# Sequence variation at the interface of a nanobody and a DUF1841 protein

The surface this nanobody covers belongs to a bacterial DUF1841 domain-containing protein. It is mostly helical, with flanking loops, and presents aliphatic and aromatic side chains among polar and charged ones.

Target sequence: MKVNENLRNAIFEVIDNQINANDPVETAITLKRLMDEGYSEFEAKQFIGQALAVELFYVMKKKVPFNEARYIKNLKNLPKEPAET

Starting nanobody: EVQLLESGGGEVQPGGSLRLSCAASGFTVDEVLMSWYRQAPGKQREWVSIIVSDELTLYAESVKGRFTISRDNAKNTLYLQMSSLRAEDTAVYYCARGKPDSPGEILYGDADYWGQGTLVTVKP

Predicted structure:
């Protein structure tokens, strides 16, 4: 059985939690910046989700801690494709 | 062969608790994304919770603070501890496996295996 639900909903919940907690502060700043640049809130969250997905992937696959420095660097560079190094 | 077998559903009173189990075979639960979904009668299936690591678990807003996802890697089993149950929690609960091969698949990939589901009924 194929379900139309995917991990994007989970990632959007994480983004909302970061914004609500203001932690990291860069998430809310990045959301506002992307929307000021003309992206919809949905599009901005998709971009932020790409940066977050890098970290979730490496936590899951490589069993390493969430790399906050890389996450913040990638947030600042959006909509550029997130770096994995 | 990959199999996911849910158990632990049943009837409970409002405010009650249940623990759902999902026994996995054919893969190791700590190598993949394991998640819980639920489907109430007449509604679309909705995401409930996902475990990324033992230190990183995520929840839908509707269950946050009431449900806890966990896993026992030695038993290769995923759990959902449900407490403070409400009538709106009545649903068939499914465990699901996601096996993304890239960061992009985190966002756009689908679960590739599903259990049969276990029914949770919260009586009025």
């Amino acid at each position: 059985m194929k379900v139309n639900e995917n991990l994007r909903n989970a990632i959007f919940e994480v983004i909302d939690n970061q914004i609500n907690a203001n932690d990291p502060v860069e998430t809310a700043i990045t959301l506002k910046r992307l929307m000021d640049e003309g992206y919809s809130e949905f599009e901005a969250k998709q971009f932020i989700g790409q940066a977050l997905a890098v970290e979730l992937f490496y936590v899951m696959k490589k069993k390493v801690p969430f790399n906050e420095a890389r996450y913040i660097k990638n947030l600042k560079n959006l909509p550029k494709e997130p770096a994995e190094t | 062969e990959v199999q996911l077998l849910e158990s632990g559903g049943g009837e409970v009173q409002p405010g009650g608790s249940l623990r759902l189990s999902c026994a996995a075979s054919g893969f190791t639960v700590d190598e993949v994304l394991m998640s819980w979904y639920r489907q109430a009668p007449g509604k679309q299936r909705e995401w409930v919770s996902i475990i990324v690591s033992d230190e990183l678990t995520l929840y839908a807003e509707s269950v946050k603070g009431r449900f806890t996802i966990s896993r026992d890697n030695a038993k290769n089993t995923l759990y959902l501890q449900m407490s403070s149950l409400r009538a709106e929690d009545t649903a068939v609960y499914y465990c699901a496996r996601g096996k993304p091969d890239s960061p992009g698949e985190i966002l756009y990939g689908d679960a590739d295996y599903w259990g049969q589901g276990t029914l949770v009924t919260v009586k009025p």

All structures and binding effects here, however plausible, are computed rather than measured. Each step is compared with the reference, the best design so far. Numbering runs sequentially along each chain, without an antibody scheme, and residues belong to the nanobody unless labelled as the target's.

Step 1. The L58D+D110S variant is predicted to bind the target far worse. In the reference, L58 of CDR2 rests on target V14, while D110 of CDR3 only grazes target E5 and N6. The variant has no reliable pose. A carboxylate facing a nonpolar valine is a plausible cause, though the two mutations are not separated. Neither is kept.

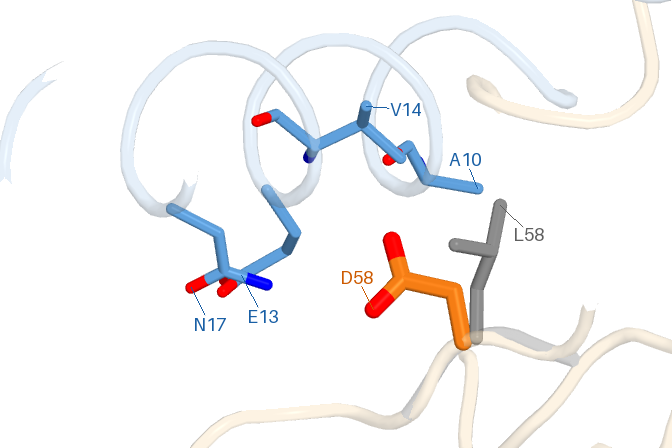
L58D laid onto the reference pose near target A10, E13, V14 and N17, with the old side chain gray, the new one orange and target residues blue. These views use one predicted model apiece and draw its polar contacts as dashes; some don't hold up in repeat predictions, and the text doesn't count them.

Step 2. According to the model, S102F has little effect on binding. Serine and phenylalanine alike merely brush target F57, so the ring appears to add little useful surface, although P100 and I106 pick up contacts nearby. The reference stands.

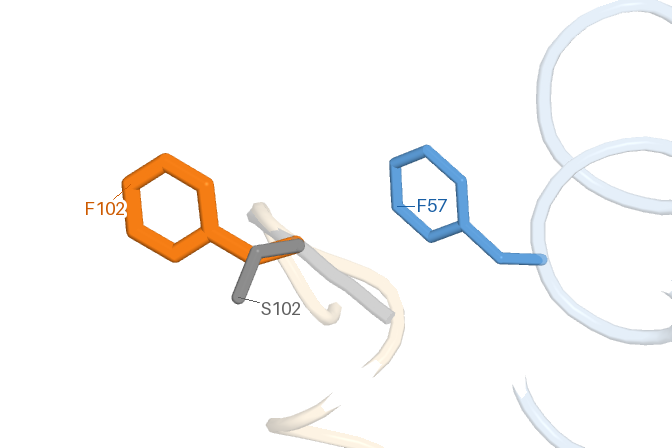
S102F beside target F57.

Step 3. With S102V+I106Y, the modelled interaction is severely undermined. S102 is peripheral, but I106 in CDR3 nestles against target I11, A53 and F57. The variant cannot be placed with confidence. Tyrosine may be too bulky and polar for that hydrophobic site, although valine's share is unknown. The pair is dropped.

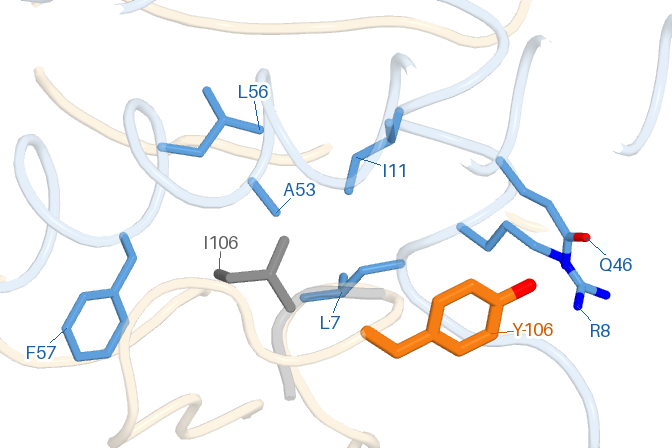
I106Y laid onto the reference pose, with target residues including I11, A53, L56 and F57.

Step 4. Predicted affinity after D30L stands about level with that of the reference. This CDR1 position loses its salt bridge to target K63 but retains a backbone hydrogen bond to it, suggesting that the charge pair contributes little. D30 stays.

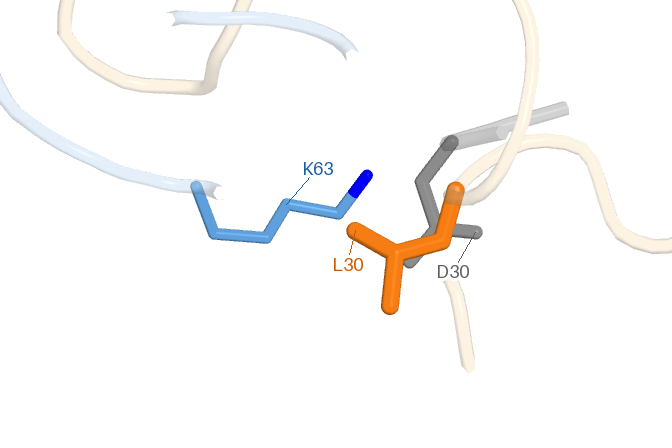
D30L beside target K63.

Step 5. D101I+P103H is expected to strongly disfavor complex formation. In CDR3, D101 skirts target F57 and K61, whereas P103 lies against target V54, F57 and E84. No dependable pose emerges for the variant. Losing proline could cost both packing and loop rigidity, but its effect is not isolated. Both mutations are discarded.

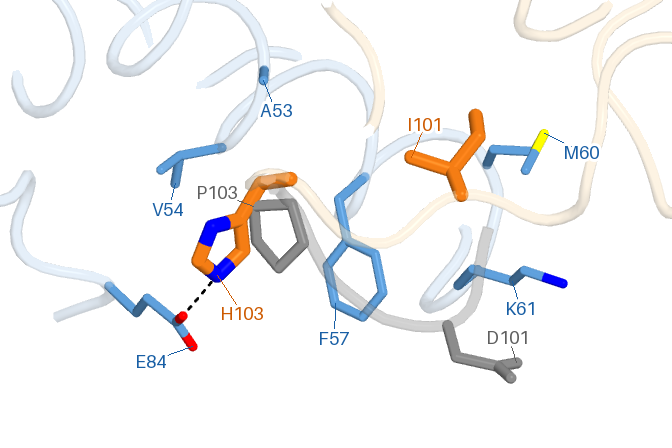
D101I+P103H, with target residues including V54, F57, K61 and E84.

Step 6. With V52M+P100Y, the binder is predicted to hold the target less firmly. In CDR2, M52 keeps target M60 but trades target V59 for target L56. In CDR3, where proline meets only target M60, Y100 adds target F57 and K61, with a backbone hydrogen bond to the latter. I106 also moves from target A53 to target L56. These contacts do not readily explain the decline, and the reference is retained.

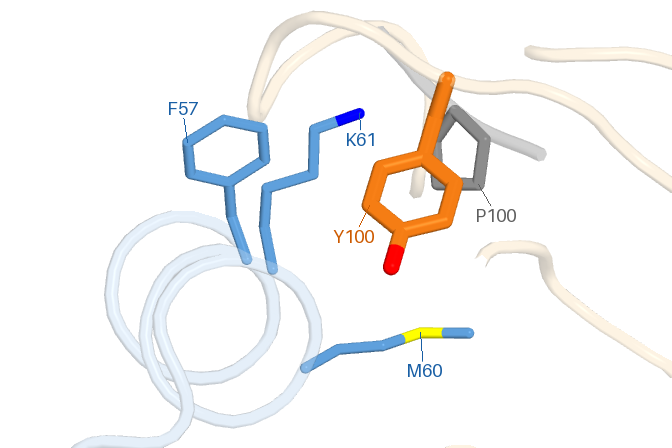
P100Y with target F57, M60 and K61.

Step 7. The Y108T variant is predicted to bind the target better. The CDR3 tyrosine hardly reaches target Q46 and Q50, while threonine meets target M1 in a shifted pose. P103 takes over target A53 from I106, which gains target L56, and L107 leaves target Q50. The benefit may lie in this overall reseating. Y108T enters the reference.

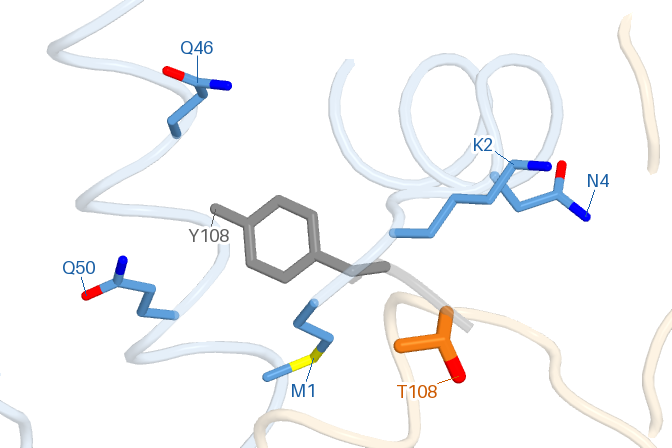
Y108T with target M1, K2, N4, Q46 and Q50.

Step 8. By the model's account, D30E+S53Y diminishes binding. E30 preserves the salt bridge to target K63, and Y53 in CDR2 presses on target V59, which serine only skims. The pose shifts, however: despite gains elsewhere, W47, V52 and K64 lose target L7, L56 and E13, respectively. Those losses may outweigh the gains. Neither mutation is kept.

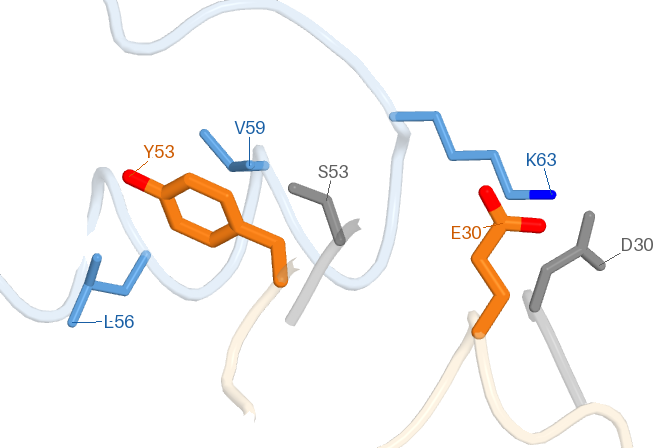
D30E+S53Y with target L56, V59 and K63.

Step 9. After L58F, the computed strength of the interaction is essentially undisturbed. L58 now sits only loosely near the target, whereas phenylalanine reaches target V14 and L56. The pose shifts, with W47 exchanging target N6 and L7 for target E13, so gains and losses may cancel. The reference is unchanged.

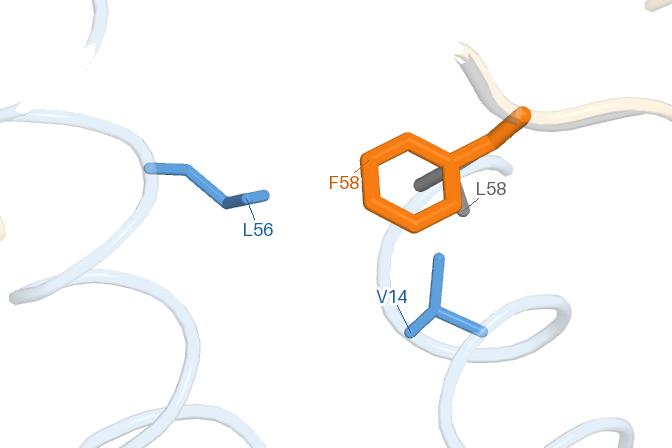
L58F with target V14 and L56, the old binder laid onto the new pose.

Step 10. Predicted affinity after D30Y+I106R falls far below that of the reference. The mutations remove the charge paired with target K63 and the isoleucine lying against target L56 and F57, and no trustworthy pose remains. Since position 30 tolerates leucine, the cost of burying arginine is the likelier explanation, though tyrosine is untested there alone. The pair is dropped.

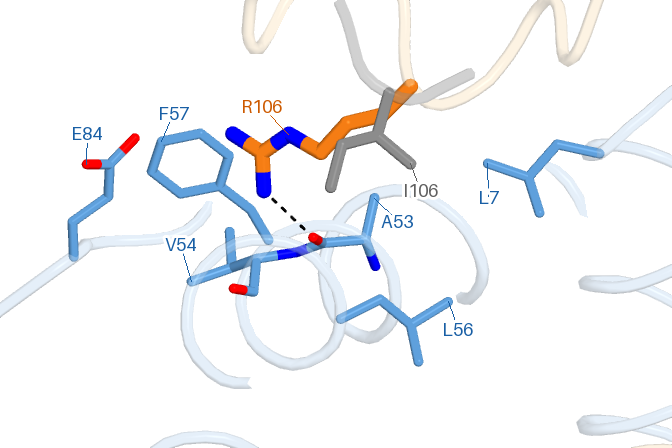
I106R with target residues including A53, V54, L56 and F57.

Step 11. D110Y+A111L is expected to favor complex formation. Neither original CDR3 residue has a steady partner. In a shifted pose, Y110 lies on target N4, while L111 touches target L7 and forms a backbone-to-backbone hydrogen bond with target E5. Framework Y37 also reaches target E5. Engaging the target's N-terminal segment plausibly explains the gain, and both mutations are carried forward.

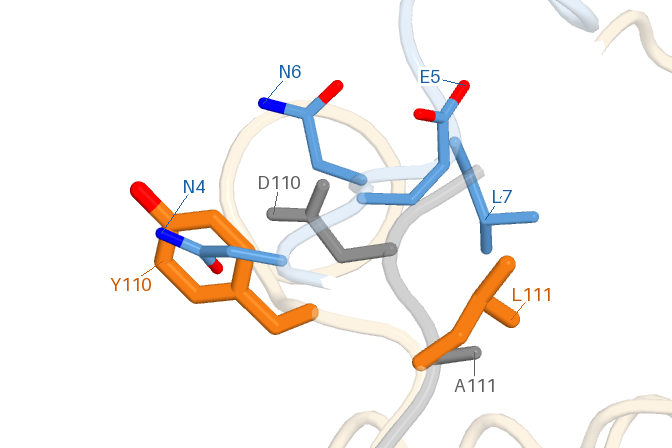
D110Y+A111L with target N4, E5, N6 and L7, the old binder laid onto the new pose.

Step 12. With T108Y, the modelled binder holds the target about as firmly. Threonine by now only grazes target N6, and the restored tyrosine donates or accepts a hydrogen bond at target Q50. Threonine's advantage in step 7 therefore seems to depend on the surrounding loop. T108 remains.

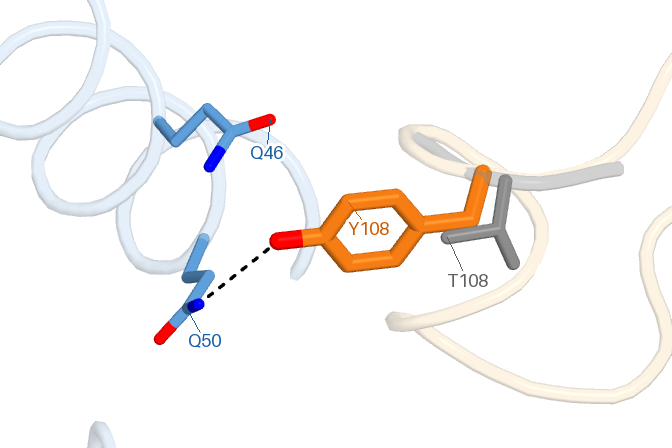
T108Y with target Q46 and Q50.

Step 13. The S53G+G109L variant is predicted to bind about equally well. Position 53 stays marginal near target V59. Unlike the loosely placed glycine, L109 in CDR3 rests against target L7 and shares a backbone hydrogen bond with it. Elsewhere D30 loses its hydrogen bond to target K63 and L58 leaves target L56, perhaps offsetting this. Neither mutation is adopted.

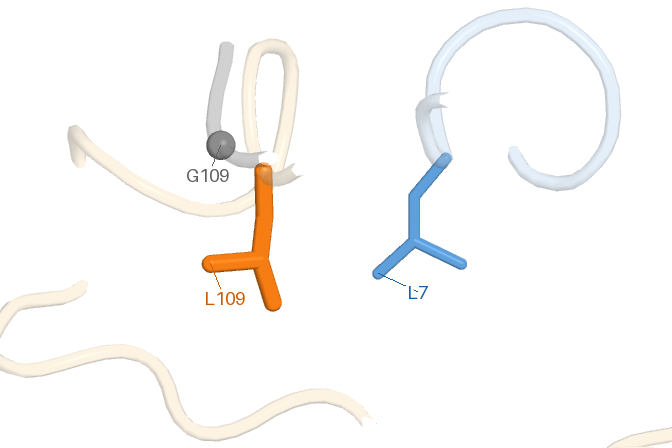
G109L beside target L7.

Step 14. The model indicates that V52I+L111V weakens binding. I52 keeps valine's contacts with target L56, V59 and M60, but V111 loses both target L7 and the hydrogen bond to target E5. The pose shifts, and Y37 also leaves target E5. A shorter, beta-branched side chain may fit poorly at 111, although I52 could contribute. The reference stands.

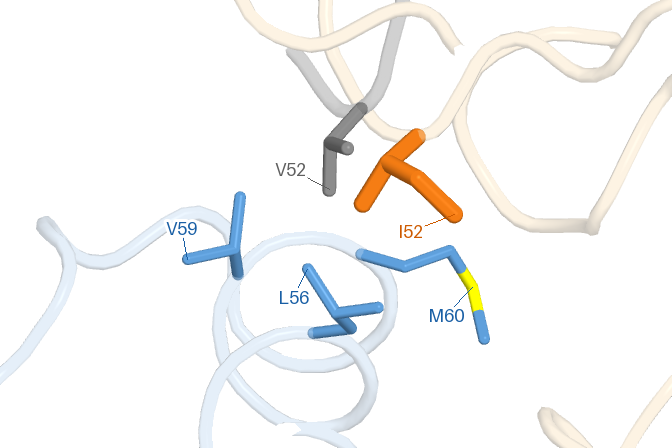
V52I with target L56, V59 and M60.

Step 15. Under Y110F, the predicted interaction is largely undisturbed. Phenylalanine keeps the contact with target N4 and adds target N6, which suggests that the tyrosine hydroxyl is dispensable. Y110 is retained.

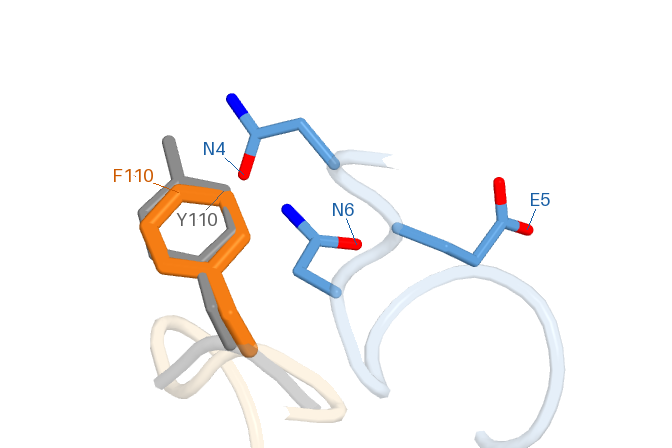
Y110F with target N4, E5 and N6.

Step 16. Computed affinity after L58F+G98L stands above that of the reference. F58 covers target V14 and L56, as leucine does. In CDR3, L98 reaches target L7 where glycine has no steady contact, and I50, P100 and P103 gain target L7, F57 and E84, respectively. The neutral result of step 9 points toward added nonpolar packing by L98, but the background differs and the mutations may cooperate. Both are kept.

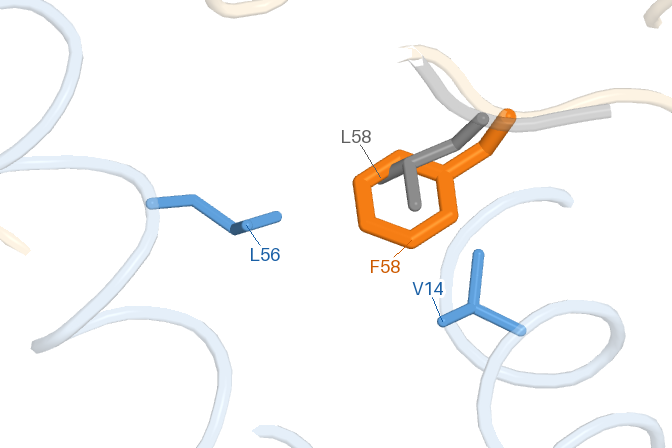
L58F with target V14 and L56.

The best design overall carries L58F+G98L+Y108T+D110Y+A111L. It has a confidently modelled interface and is predicted to bind far better than the start.

Final nanobody: EVQLLESGGGEVQPGGSLRLSCAASGFTVDEVLMSWYRQAPGKQREWVSIIVSDELTFYAESVKGRFTISRDNAKNTLYLQMSSLRAEDTAVYYCARLKPDSPGEILTGYLDYWGQGTLVTVKP

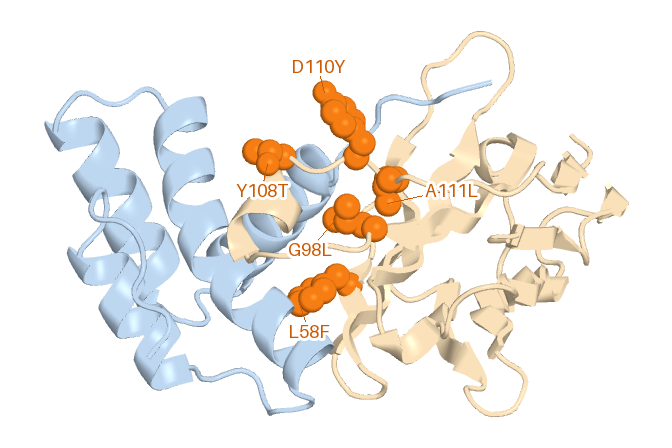
The final complex, with the target pale blue, the binder pale orange and side chains that differ from the start as orange spheres.

For this target, the predictions favor nonpolar coverage of the helices. P103, I106 and L107 carry the contacts around target I11, A53 and F57. Compact V52 and P100 meet target M60, and leucine or phenylalanine at 58 covers target V14. The predictions also favor a hold on the target's N-terminal segment, with leucines at 98 and 111, an aromatic ring at 110 and a backbone hydrogen bond to target E5. Positions 30, 102 and, depending on context, 108 allow some latitude.

The changes to avoid, all inferred from paired mutations, are aspartate at 58, tyrosine or arginine at 106, histidine at 103 and valine at 111. Extra bulk at 52, 53 and 100 also accompanies weaker predicted binding, so a new contact seems to help only when the rest of the interface accommodates it.